The target was an anti-sigma factor antagonist from Kibdelosporangium phytohabitans, and the binder a 72-residue miniprotein.

Target sequence: MKQLLRIAAGQVRAAWVLSVAGEIDLSTVDQLDKAVVAAVNEAAGGLVVLDLTEVTFLSSNGMASLLQGNELAATAGIDVRVVVAASGAVRRALEITGLMEFLAIYPTLSDALTL

Starting binder: SPSGLTDRELLQLLIQIALGLSPKQVREVAASAARRSKGDKEFIRQAKRLKKEMEKAGKKNAVLFDSVVLAQ

Co-folded model of the target and the binder:
């Protein structure tokens, strides 16, 4: 069965990691929102890493959800680090909208896990 | 900017994003857009036009463009 968006969650060292694959758009963004809320609740160490390296499309709804999730986490005292590949659709979307400055962006999961 | 988007297209995209944001986030995004538009009279003109259109339609996100205009 093909899924448009796949999300896996788990503890990796000090971080609760959400690994996201597929397309983030109006039809899938609720799945992402619920996963981020759950991750903020699970992040005992105060750090959530949102790994977007396998995301192939990011809509306006998805971009708003990233900013909302970041603010939700900040209100709860939880840091969020977002992994975005050095090139590709997600990085381009965040660059052309000017939204990268509102997120803690890292090029690799390894970098995001470094304290 | 070599983004491939016209100023109007970029502003419309930011409006759509802003529909999902808190008032605080809208102000932050608007301030960032204003800094990026520094010295770009066409960008400011389009922002003013879209603000006026949104106000006529009763859209709450028209405040986004106040920050763009005032920050310059």

The site was largely helical, spanning target residues S60 to E71 and I96 to F102. All structures and outcomes here were computed, and none was tested experimentally. Each mutant was compared with the best design up to that point, called the parent sequence. Edits always name binder residues.

## Mutant 1: L19K

L19, in the binder's first helix, had no steady contact with the target. With L19K made, predicted recognition improved, and the edit was kept. K19 made no steady contact either, though binder L13 gained one with target M63. Any benefit was probably indirect.

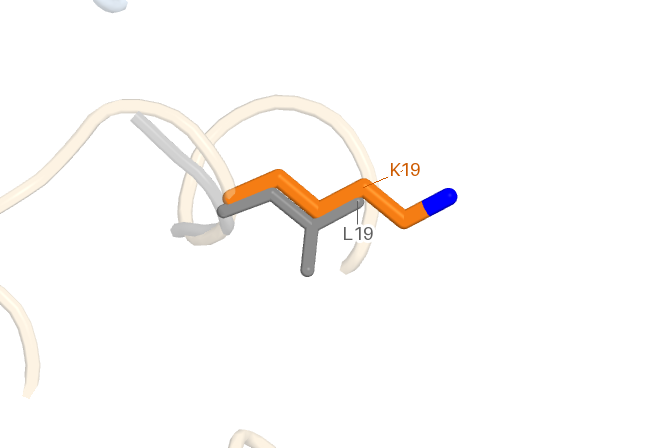
L19K, with the old side chain gray and the new one orange; target residues, blue in these close-ups, are too distant to be drawn. The close-ups each come from a single predicted structure, whose polar contacts are dashed; the description keeps to bonds found in a majority of the models.

## Mutant 2: L21M/S32Q

Loop residue L21 lay against target A64 and L67, while S32, in the second helix, hydrogen-bonded to target E101 and touched F102. Carrying L21M/S32Q, the binder was predicted to bind far worse than the parent sequence. It could not be placed reliably on the target, so neither edit could be singled out.

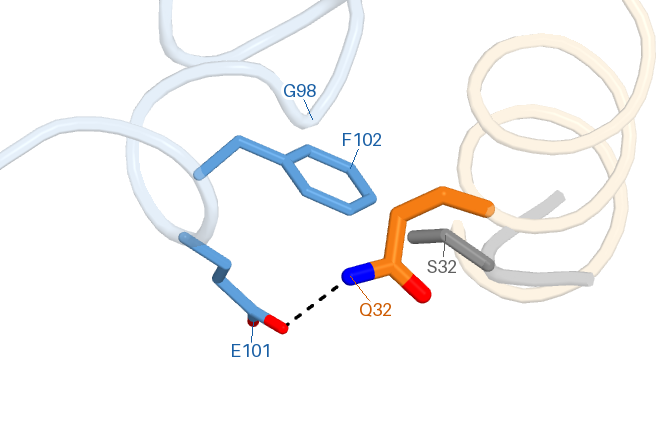
S32Q beside target G98, E101 and F102.

## Mutant 3: E28P

E28, in the second helix, rested against target F102. E28P greatly weakened predicted binding. Proline still touched F102, but binder S32 lost its hydrogen bond to target E101. Proline lacks a backbone amide hydrogen and probably distorted the helix, disturbing the residue one turn along.

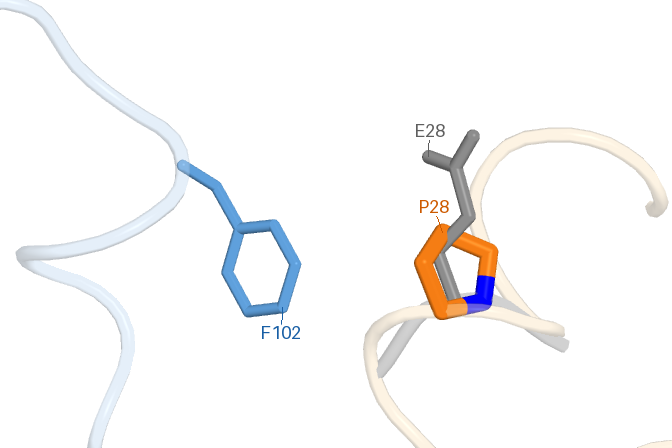
E28P beside target F102.

## Mutant 4: G20N

G20 ended the first helix, its backbone hydrogen-bonded to target Q68. For G20N, modelled binding deteriorated relative to the parent sequence. The bond survived, so contacts did not explain the loss. Glycine may have suited the turn out of the helix better.

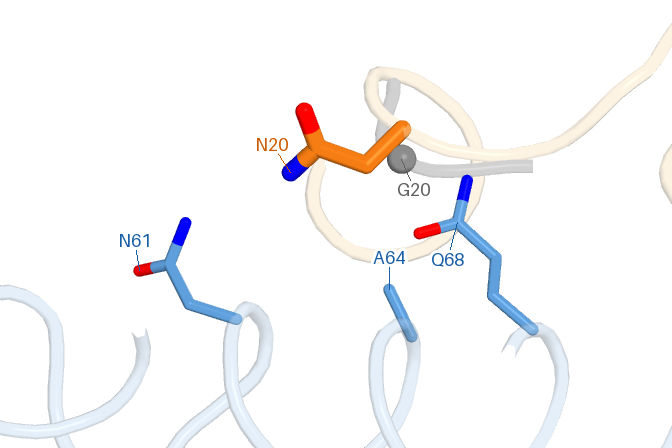
G20N near target N61, A64 and Q68.

## Mutant 5: D7S

D7, early in the first helix, made no lasting target contact. Once D7S was made, computed recognition improved, and the edit was carried forward. Serine also stayed clear of the target, leaving the gain unexplained by contacts.

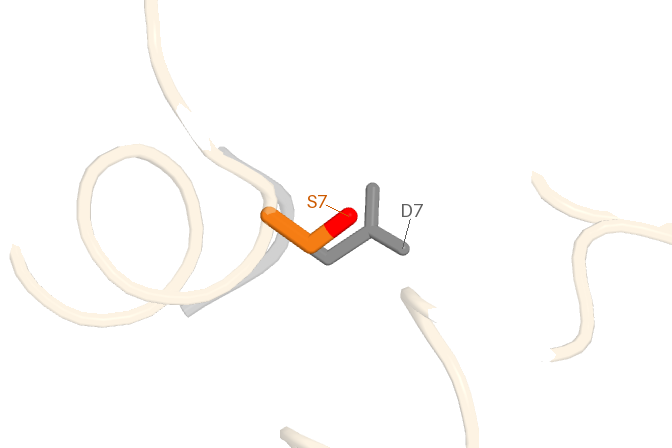
D7S, with no target residue close enough to be drawn.

## Mutant 6: E28G/R36M

In the second helix, E28 touched target F102, while R36 lay against target G98 and hydrogen-bonded to the T97 backbone. With E28G/R36M, the binder was expected to bind far worse than the parent sequence.

G28 only grazed F102, and M36 touched T97 without the hydrogen bond. Binder Q25 gained a bond to target E71, but binder V29 lost target L99 and F102, and binder S3 lost target I96. Glycine may have loosened the helix, and methionine could not replace arginine as a hydrogen-bond donor. Either could have mattered.

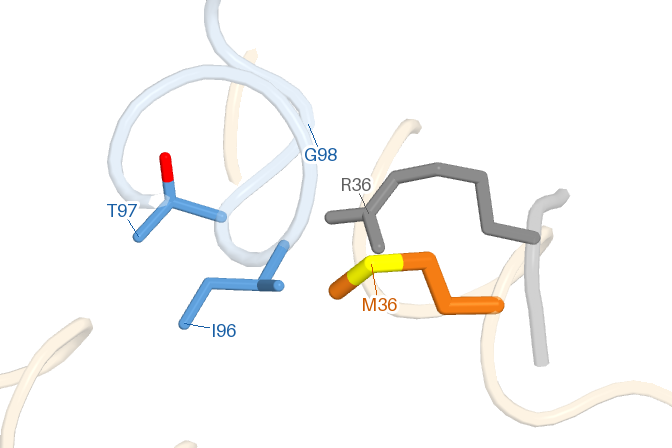
R36M near target I96, T97 and G98.

## Mutant 7: L10R/L14F/L21I/R35K

Binder L10 brushed target I96 and T97, L14 touched target T97, L21 met target A64 and L67, and R35 formed a salt bridge with target E101. L10R/L14F/L21I/R35K sharply weakened modelled binding.

F14 and I21 kept the old partners, but R10 and K35 had no steady ones. Despite new contacts from binder S22 and Q25, binder I17 lost target L99 and binder G20 lost its bond to target Q68. The first helix may have shifted, though no single edit could be blamed.

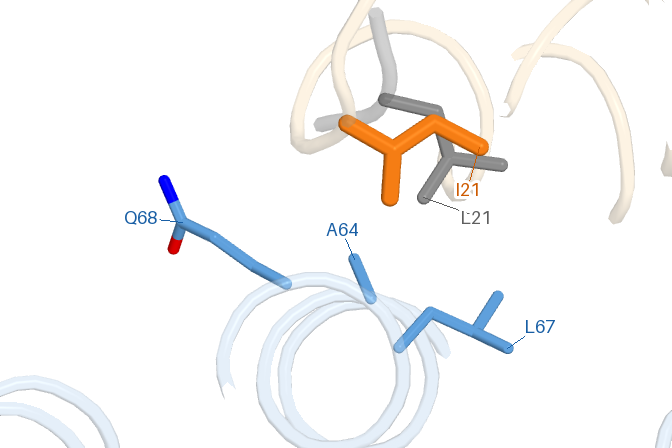
L21I beside target A64, L67 and Q68.

## Mutant 8: I17V/S22D

I17, in the first helix, nestled among target S60, M63, A64, T97 and L99, while loop residue S22 skimmed target Q68. For I17V/S22D, predicted binding fell far below that of the parent sequence. No dependable bound arrangement emerged. The smaller valine might have underfilled this mostly hydrophobic pocket, but this mutant alone could not separate the edits.

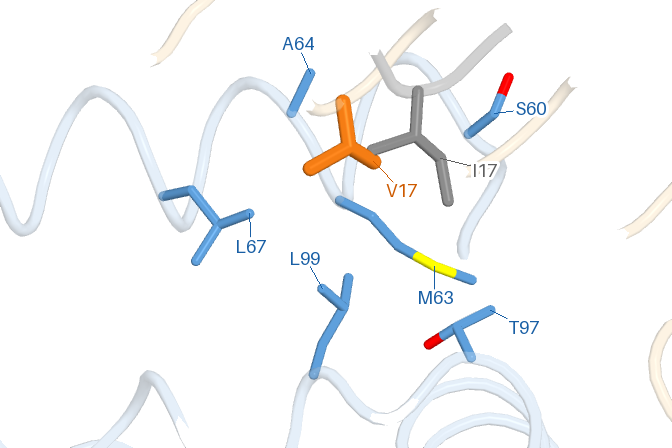
I17V among target S60, M63, A64, L67, T97 and L99.

## Mutant 9: L5W/S22D/D66L/S67T

L5, in the binder's opening loop, touched target I96, and S22 skimmed target Q68. Binder D66 and S67, in the fourth helix, had no steady target partners. With L5W/S22D/D66L/S67T made, predicted recognition improved, and all four edits were kept.

W5 lay against target I96, now joined by binder L10, while the other edited residues made no steady contact. Fuller hydrophobic cover of I96 may have helped, although tryptophan was not tested alone. That S22D was tolerated here pointed to I17V as the likelier problem in mutant 8.

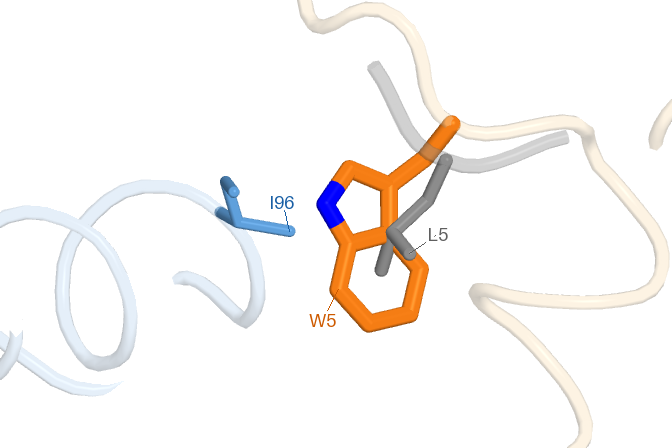
L5W beside target I96.

## Mutant 10: I17L

I17 still occupied its pocket between the target's two stretches. Carrying I17L, the binder was computed to bind worse than the parent sequence. Leucine kept target M63, A64 and L99 but lost S60 and T97, and binder L13 also lost target S60. The two side chains are isomers, so the pocket apparently favored isoleucine's shape, with its branch close to the backbone.

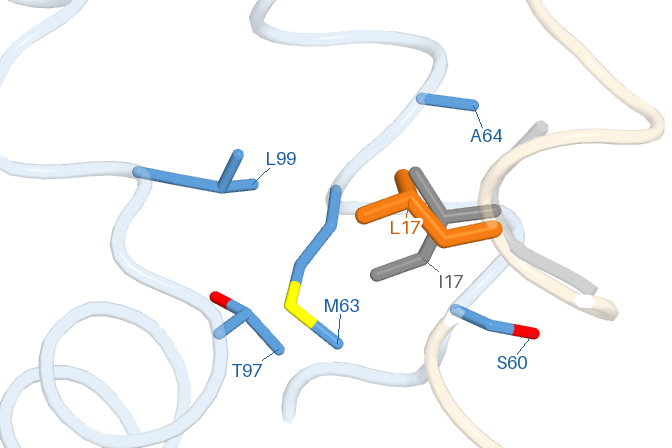
I17L among target S60, M63, A64, T97 and L99.

## Mutant 11: R35I/R36V

R35 paired with target E101, while R36 touched target G98 and, in this parent sequence, hydrogen-bonded to the target's E95 backbone. R35I/R36V severely weakened predicted binding. The binder's placement became uncertain. Neither new side chain could form those polar bonds, and both branch near the backbone, which may have strained the helix.

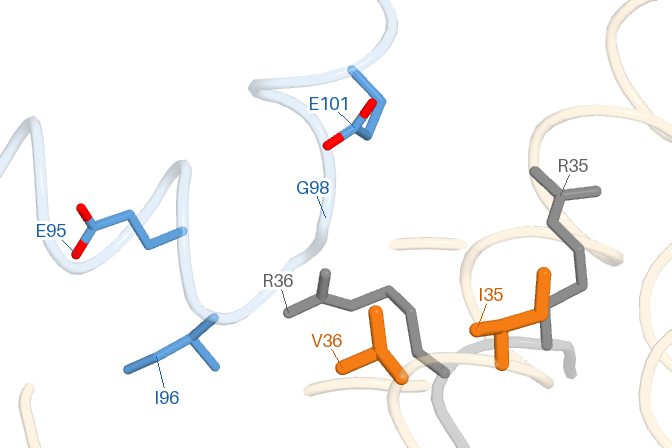
R36V and R35I near target E95, I96, G98 and E101.

## Mutant 12: R35K

R35 again began with its salt bridge to target E101. For R35K, computed binding stayed about level with the parent sequence, which was retained. Lysine made no steady contact, so the bridge appeared dispensable. This shifted suspicion toward the other edits in mutant 7 and toward R36V in mutant 11, although isoleucine at 35 was never tested alone.

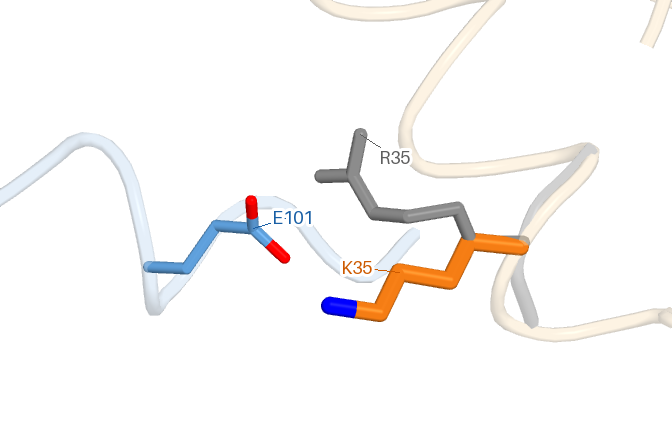
R35K near target E101.

## Mutant 13: S3M

S3, in the opening loop, only brushed target I96. When S3M was made, predicted recognition continued essentially unaltered, and the edit was not kept. Methionine found no steady partner, suggesting that this end of the chain contributed little.

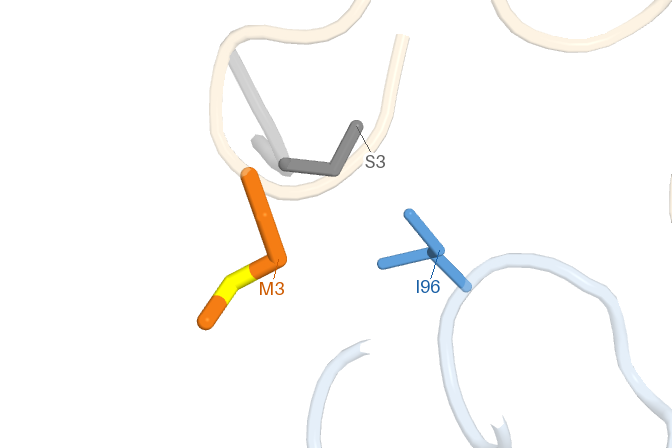
S3M near target I96.

## Mutant 14: Q25L/E28A

In the second helix, Q25 hydrogen-bonded to the backbone of target L67, and E28 touched target F102. Carrying Q25L/E28A, the binder was predicted to bind better, and it became the parent sequence.

L25 lay against target L67, Q68 and E71, and A28 still met F102. Binder L21 now reached target Q68, whose hydrogen bond passed from the binder's G20 backbone to its D22 backbone. Leucine probably gave broader nonpolar contact, while alanine, unlike proline or glycine, favors a helix. Their separate contributions were unknown.

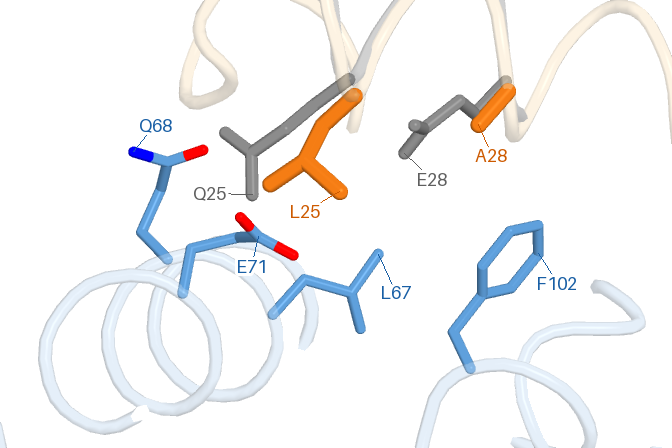
Q25L and E28A beside target L67, Q68, E71 and F102.

## Mutant 15: S3V

In the new parent sequence, S3 rested against target I96. S3V left modelled binding about unchanged and was not adopted. Valine made no steady contact, again suggesting that this position mattered little.

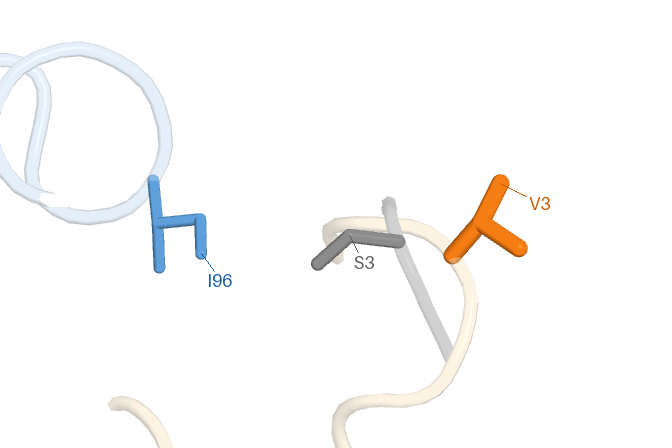
S3V near target I96.

## Mutant 16: D22T

Loop residue D22 hydrogen-bonded through its backbone to target Q68. For D22T, expected binding stayed much the same, and the parent sequence was retained. Threonine preserved the bond, plausibly because it did not depend on the side chain.

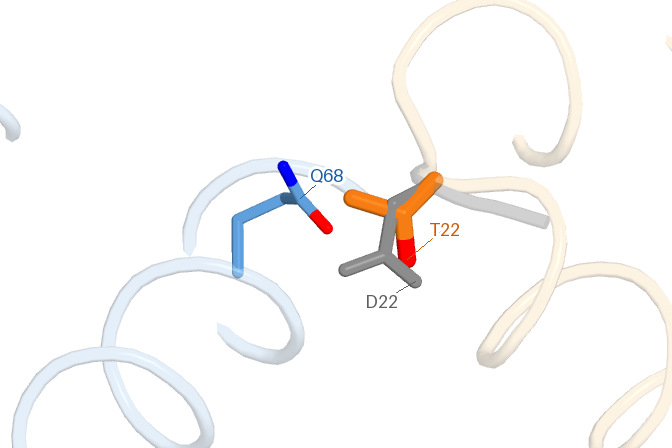
D22T beside target Q68.

## Mutant 17: L14T/L25M

Binder L14 touched target T97, and binder L25 spanned target L67, Q68 and E71. With L14T/L25M made, predicted recognition deteriorated sharply. T14 still met T97, but M25 kept only E71. Flexible methionine may have fitted less snugly, and threonine may have weakened the first helix; the edits were not separated.

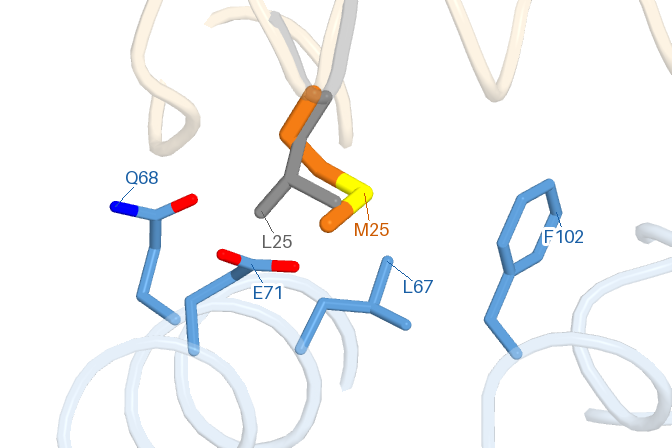
L25M near target L67, Q68, E71 and F102.

## What the predictions favored

Mutant 14 was the best design overall, carrying L5W/D7S/L19K/S22D/Q25L/E28A/D66L/S67T. It was predicted to bind far better than the starting binder, with a confidently modelled interface.

Final binder: SPSGWTSRELLQLLIQIAKGLDPKLVRAVAASAARRSKGDKEFIRQAKRLKKEMEKAGKKNAVLFLTVVLAQ

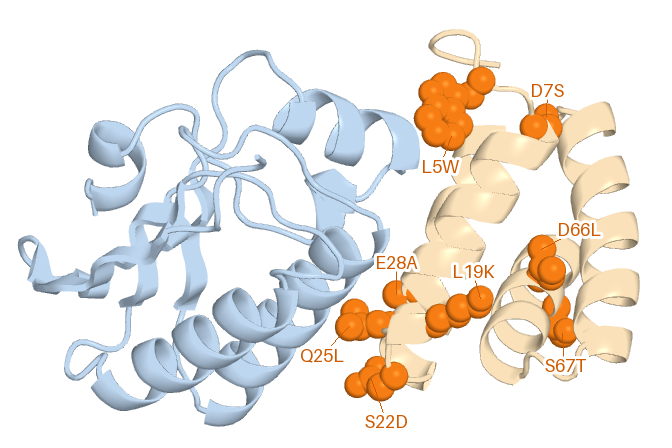
The final complex, with the target pale blue, the binder pale orange and side chains that differ from the start as orange spheres.

The predictions favored a mostly hydrophobic binder face centered on isoleucine at 17, in the pocket lined by target S60, M63, A64, T97 and L99. Around it, binder L13 and L14 met target T97, binder W5 and L10 covered target I96, and binder L21 and L25 covered target L67 and Q68. Binder A28 and V29 met target F102. Polar support came from binder S32 bonding to target E101 and binder R36 to the target backbone, while binder G20 ended the first helix.

Binder positions 3 and 22 tolerated the changes tried, and 35 accepted lysine. The clearest edits to avoid were leucine at 17, asparagine at 20 and proline at 28. Valine at 17, glycine at 28, methionine at 25, replacement of L14, L21 or S32, and loss of R36 also looked unfavorable, but were seen only alongside other edits.